Designing a nanobody against a DUF3168 domain protein

How do you grip a surface made mostly of β-strands, where greasy side chains lie among polar and charged ones? A binder has to cover the former without stranding the latter away from water. The target here is a DUF3168 domain-containing protein from Aneurinibacillus aneurinilyticus. All structures and binding changes below are computed predictions, not experimental observations.

Target sequence: MAYTSYIKKTKQRLLVVPAPPTEKNPISTIGVCTYFSGNPTNETFELTITLSEIVVSALGVKEEDAKKQIRDFIQSEYTWNMEAYKNLTFAKSLNRDKGVLQFGIITDVEESEEQ

Starting nanobody: QVQLVESGGGPVEAGGSLRLSCAASGRNVGDVHRAWFRQAPGKEREFLSVLPPDQSRESIADSVKGRFTMSRDPAKITVYLQMNGLKPEDTAVYYCAAVYEEEDEDQGPFFFYLDWGQGTQVTVSS

Here is the predicted structure of the unmutated complex.
Amino acid sequence: MAYTSYIKKTKQRLLVVPAPPTEKNPISTIGVCTYFSGNPTNETFELTITLSEIVVSALGVKEEDAKKQIRDFIQSEYTWNMEAYKNLTFAKSLNRDKGVLQFGIITDVEESEEQ
Amino acid sequence: QVQLVESGGGPVEAGGSLRLSCAASGRNVGDVHRAWFRQAPGKEREFLSVLPPDQSRESIADSVKGRFTMSRDPAKITVYLQMNGLKPEDTAVYYCAAVYEEEDEDQGPFFFYLDWGQGTQVTVSS
Repeated sequence: MAYTSYIKKTKQRLLVVPAPPTEKNPISTIGVCTYFSGNPTNETFELTITLSEIVVSALGVKEEDAKKQIRDFIQSEYTWNMEAYKNLTFAKSLNRDKGVLQFGIITDVEESEEQ
Repeated sequence: QVQLVESGGGPVEAGGSLRLSCAASGRNVGDVHRAWFRQAPGKEREFLSVLPPDQSRESIADSVKGRFTMSRDPAKITVYLQMNGLKPEDTAVYYCAAVYEEEDEDQGPFFFYLDWGQGTQVTVSS
């Protein structure tokens, strides 16, 4: 099940999906959702980018180019996409019908703790 | 939820080619995004490619760009990974993944569950 935290001021949600107990990494994915009405605006994208940069930095990814890569990925024309960044996988979903822009981080599965 | 079966792996000489298949079965097969990953011995699982249904071209990792191409059949039941110019460093277990967006009526949309196939081994000899 996902653990969620809602930020009322910005209408954003953080999501953490735990990994199965057989995996070394306790977290499978982390998500950032930004909710909007009508069409997404520049603010919708900027809010998503800002929180996503914070999340990626909190995961220990401090490289100077990470902010640009996150911004370019989120602002791209694709409504749905994935791309590699270092040992992480980024994912994006823009759903106009549900009014949500999502950025996701798929963490690697380390098998060294599996029996 | 779908069931995924990869096939087409095996031994191949450097410079050779392979075509991997990922067959999907179950409900709503055509609605699920599929992605290719690989995991080399002693390394972390690495994203390779995805072909989103509303896009005219794939997103593909720089490490394999120009050599690997993802495609799907017209019925969207099977996706493929064409691998050309194979190198020993391409030796890995190759995985197909189904990428879901979960939705919870009470908590709103979740982002991203991945279901994995069993993997198919590719071994590139020098």

Numbering is sequential along each chain, not an antibody scheme. Replacements are always in the nanobody, and each variant is built on and compared with the running best.

Variant 1. P109Y+Y113K changes CDR3, where P109 grazes target L15 and V100, and Y113 grazes target V17. Computed binding goes up, making this the running best. The pose shifts, Y109 lies against target T4 and L15, and K113 has no steady partner. The larger ring at 109 plausibly covers more strand surface, though either replacement could be responsible.

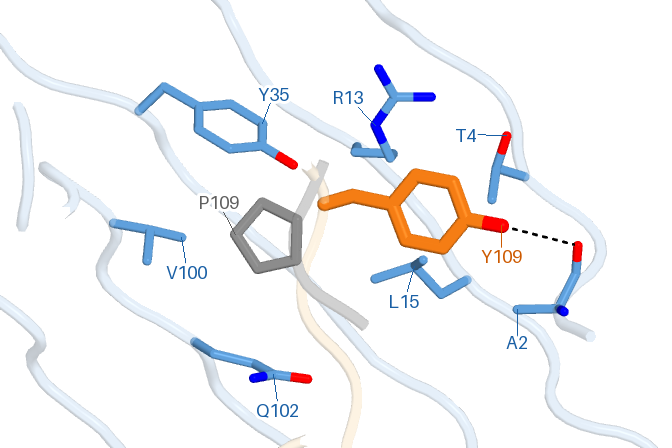
P109Y near target T4 and L15, with the old side chain gray, the new one orange and target residues blue. Dashes in these pictures mark polar contacts in a single prediction; only those that persist from model to model count as bonds in the text.

Variant 2. H33N+F112H alters two neighbors of target W80. H33 is in CDR1, while F112 in CDR3 also contacts target A91, K92, S93, Q102 and G104, and hydrogen-bonds through its backbone to T29 and Q102. The modelled interaction gets much weaker. N33 still reaches target W80, but H112 keeps only A91 and Q102, suggesting that a smaller, polar ring fills this site poorly.

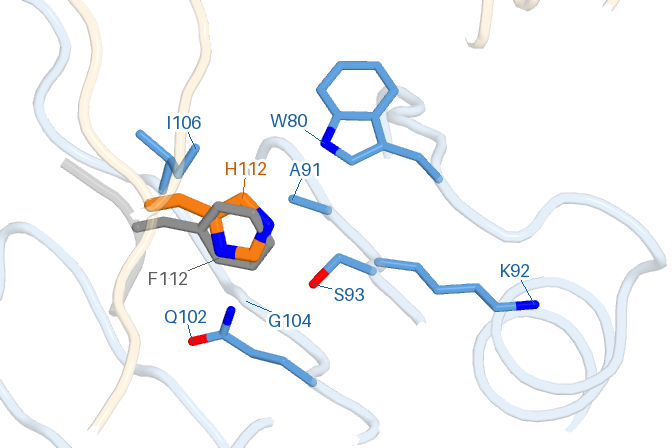
F112H among target W80, A91 and Q102.

Variant 3. R57L+V99L+F112Y pairs another change at 112 with replacements of R57 in CDR2, which touches target Y78 and hydrogen-bonds to N81 and the W80 backbone, and V99 in CDR3, which contacts target W80 and M82. The modelled interface deteriorates sharply. In a shifted pose, Y112 hydrogen-bonds to target S93, but none of the three new residues holds W80, which may explain the loss.

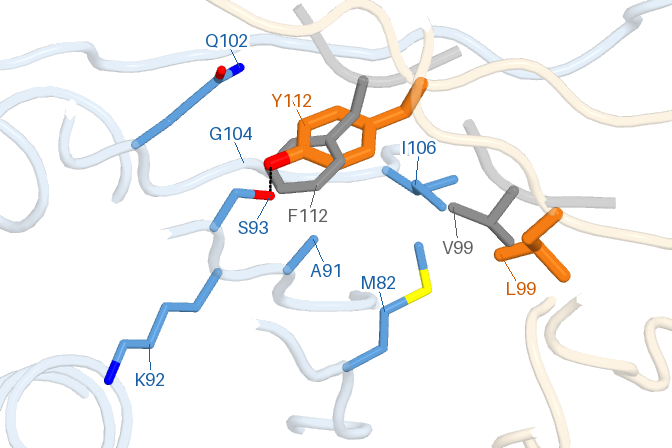
F112Y and V99L near target M82, A91 and S93.

Variant 4. F111W+F112G enlarges F111, which only brushes target Q102, and strips the ring from well-embedded F112. This variant is predicted to bind far more weakly. The pose shifts and W111 takes over much of the vacated site, including target W80 and A91. Supplying the ring from the neighboring position apparently does not compensate.

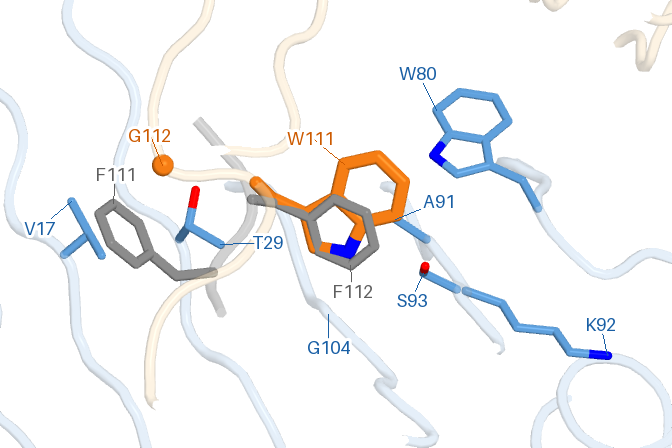
F112G and F111W near target T29, W80 and A91.

Variant 5. R57L+F111Y removes the arginine that contacts target Y78, W80 and N81, and adds a hydroxyl to the lightly engaged F111. Computed binding stays about level, so the running best stands. L57 loses the hydrogen bonds, while Y111 meets target V17 and makes a backbone hydrogen bond to Q102. The gains and losses may cancel.

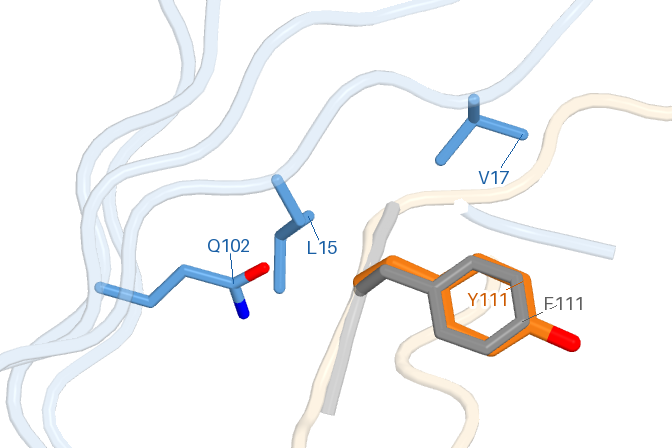
F111Y beside target L15, V17 and Q102.

Variant 6. R57P+F110V+F112P replaces R57 and F112 again, along with F110, which rests against target K98 and V100. Computed binding goes down steeply. The pose shifts, P57 has no steady contact, V110 moves to target S93, and P112 touches just W80 and I106. Proline has neither a broad aromatic face nor a backbone NH, both likely useful at 112.

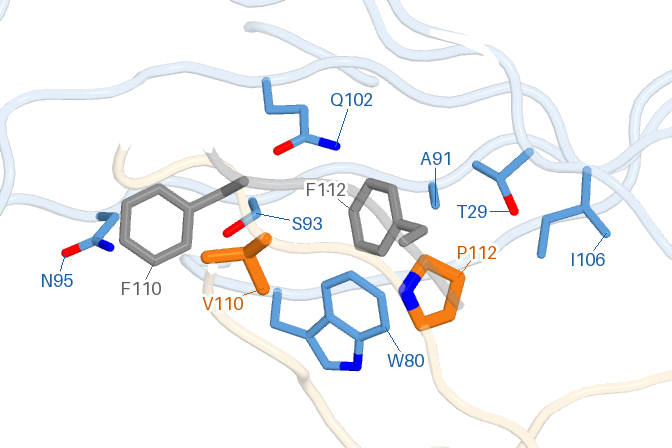
F112P and F110V near target W80, S93 and I106.

Variant 7. R57V+V99I+Y109F changes the residues contacting target Y78 to N81, W80 and M82, and T4 and L15, respectively. The modelled interaction gets weaker. I99 keeps its partners and F109 adds target A2 and R13, but V57 disengages and the backbone bond from nanobody F112 to target Q102 goes. Lost hydrogen bonds may outweigh the added packing.

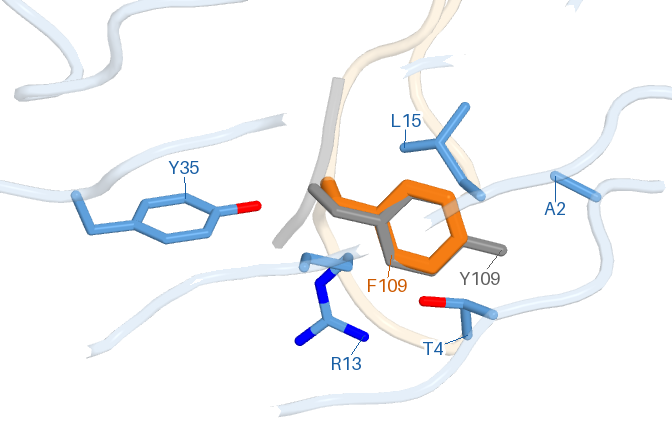
Y109F near target A2, T4, R13 and L15.

Variant 8. E101R+F112G reverses the charge of E101, a CDR3 residue hydrogen-bonded to target S93, and removes the F112 ring beside it. The nanobody is predicted to bind much more weakly. It adopts a different pose, with R101 lacking steady contacts and G112 skimming target T29 and I106. Both holds around target S93 are gone, so the damage cannot be assigned to one.

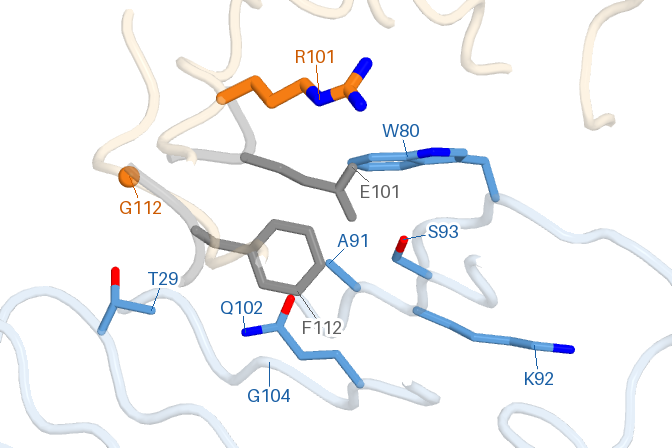
F112G and E101R near target T29, A91 and S93.

Variant 9. S59T+V99I+F112W enlarges CDR2's S59, which hydrogen-bonds to the target M82 backbone, and two residues touching target W80. The modelled interface deteriorates badly. T59 loses the bond, and neither I99 nor W112 contacts target W80, although W112 retains A91, K92, S93 and Q102. Three enlargements at once may crowd the site.

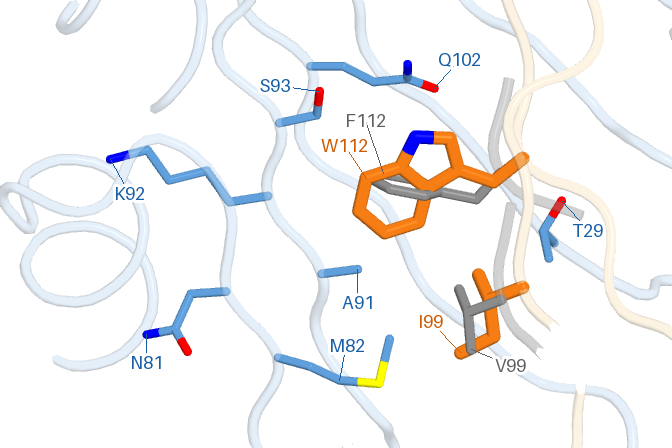
F112W and V99I near target M82, A91 and S93.

Variant 10. E101F+G108E+Y109R replaces the partner of target S93, a glycine grazing target Y35, and the ring on target T4 and L15. Computed binding goes down. F101 contacts target A91, K92 and S93 without the hydrogen bond, and nanobody F112 loses target W80 and S93, perhaps through competition for space. E108 and R109 make only glancing contacts.

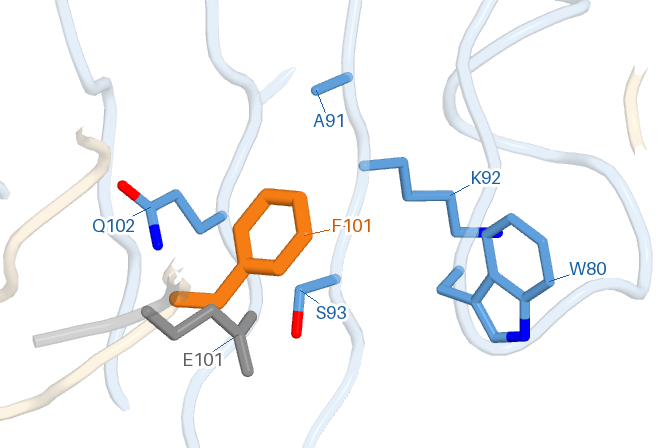
E101F near target A91, K92 and S93.

Variant 11. H33G+D54G+F110Y removes the histidine against target W80 and a CDR2 aspartate with no steady partner, and adds a hydroxyl to the ring on target K98 and V100. The modelled interface improves, and this becomes the running best. Y110 keeps the same partners, while G33 largely releases target W80 and nanobody P52 and P53 now lie against it. The glycines may give CDR2 room and flexibility to close in, though no replacement is tested alone.

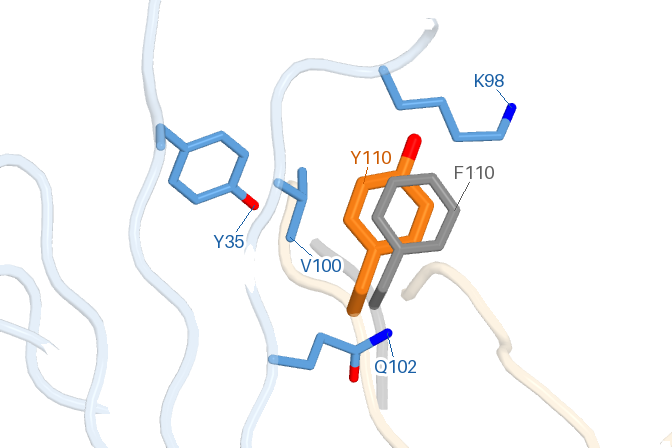
F110Y beside target Y35, K98 and V100.

Variant 12. P53H+Q107P replaces a proline now touching target W80 and a CDR3 glutamine whose backbone hydrogen-bonds to target R13. The modelled interaction gets far weaker. Neither new residue keeps a steady contact, and nanobody R57 loses target Y78 and W80. Moving prolines into and out of loops may disturb their shapes.

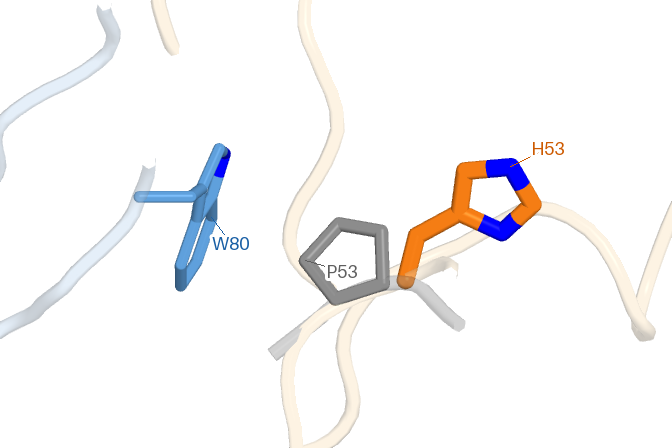
P53H beside target W80.

Variant 13. P53F+Y110Q puts an aromatic in place of the proline on target W80 and removes the aromatic on target K98 and V100. Computed binding falls a long way. F53 only skims target W80, nanobody F112 loses it, and Q110 keeps K98 but not V100. Proline's compact shape probably fits 53 better, and glutamine offers less nonpolar surface at 110.

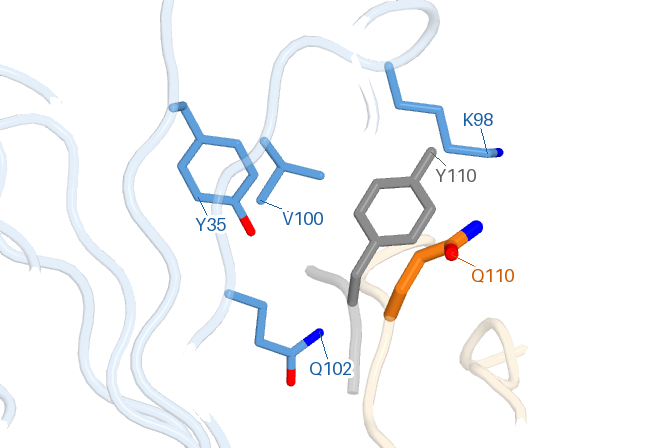
Y110Q near target K98 and V100.

Variant 14. F112W+L114V enlarges the ring among target W80, A91 and G104, and shortens the CDR3 leucine on target I106. The result is predicted to bind more tightly and becomes the running best. W112 keeps the phenylalanine's partners, adds packing with target T29 and F103, and hydrogen-bonds to the F103 backbone, while V114 still meets I106. Indole offers both a larger face and an NH donor. Since F112W also appears in variant 9, its value seems to depend on the surrounding residues.

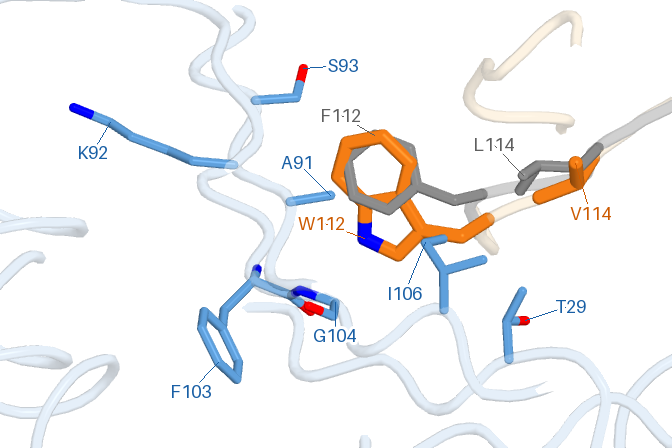
F112W and L114V near target T29, A91, F103 and I106.

Variant 15. R57I+V114Y replaces the arginine on target Y78 and the W80 backbone, and the valine on target I106. The modelled interface deteriorates greatly. I57 disengages, while Y114 keeps target I106, reaches T29 and hydrogen-bonds to S28. Those gains evidently fall short, perhaps because bulk at 114 unsettles CDR3, where E101 and F111 lose some packing.

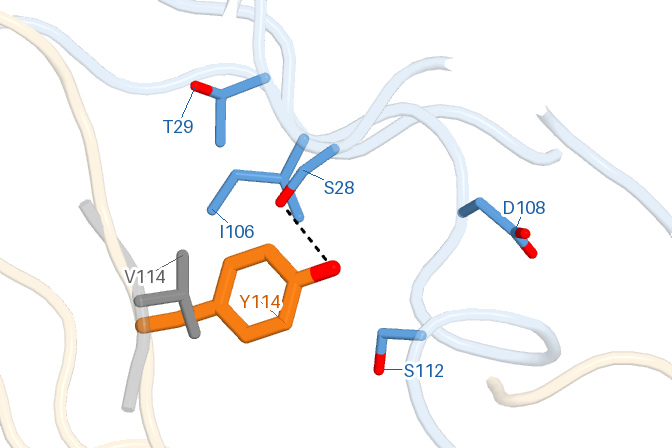
V114Y near target S28, T29 and I106.

Variant 16. P53L+R57S+E101N changes three nanobody residues that engage target W80, with E101 also contacting target S93 and Q102. Computed binding goes down. L53 still touches target W80 and N101 hydrogen-bonds to S93 and Q102, but the hydrogen bonds to W80 from 57 and 101 disappear, a plausible cause.

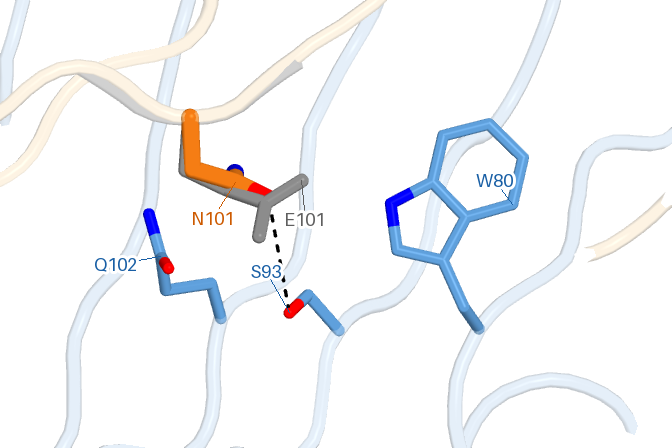
E101N near target W80, S93 and Q102.

The overall best is variant 14, carrying H33G+D54G+P109Y+F110Y+F112W+Y113K+L114V. It is predicted to bind far more tightly than the start, with a confidently modelled interface.

Final nanobody: QVQLVESGGGPVEAGGSLRLSCAASGRNVGDVGRAWFRQAPGKEREFLSVLPPGQSRESIADSVKGRFTMSRDPAKITVYLQMNGLKPEDTAVYYCAAVYEEEDEDQGYYFWKVDWGQGTQVTVSS

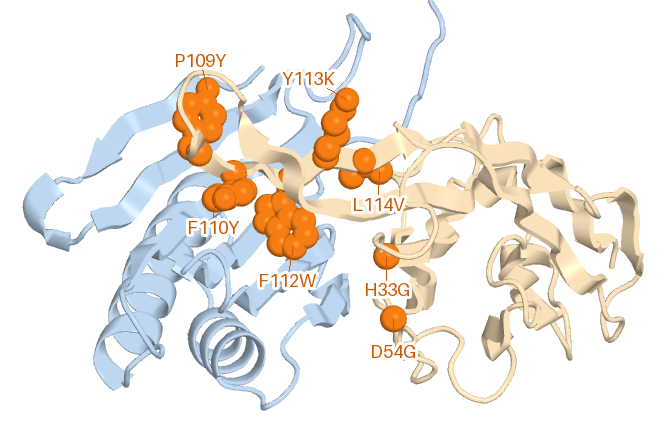
The final complex, with the target pale blue, the nanobody pale orange and changed side chains as orange spheres.

The predictions favor a binder that surrounds target W80 and M82 with nonpolar side chains, here V50, P52, P53 and V99, with framework F37 and F47 also covering M82. They favor a large aromatic at 112 among target W80, A91 and G104, with tryptophan alongside V114 in the best design. Tyrosines at 109 and 110 suit the target's T4/L15 and K98/V100 patches. Polar contacts come from E101 to target W80 and S93, S59 to N81, and R57 to the W80 backbone, although R57 is lost once without net cost.

The predictions disfavor small or polar residues at 112, replacing P53, enlarging V99 or V114, and swapping the rings at 109 or 110 for nonaromatic side chains. All of these changes come bundled with others, so they are trends rather than isolated effects.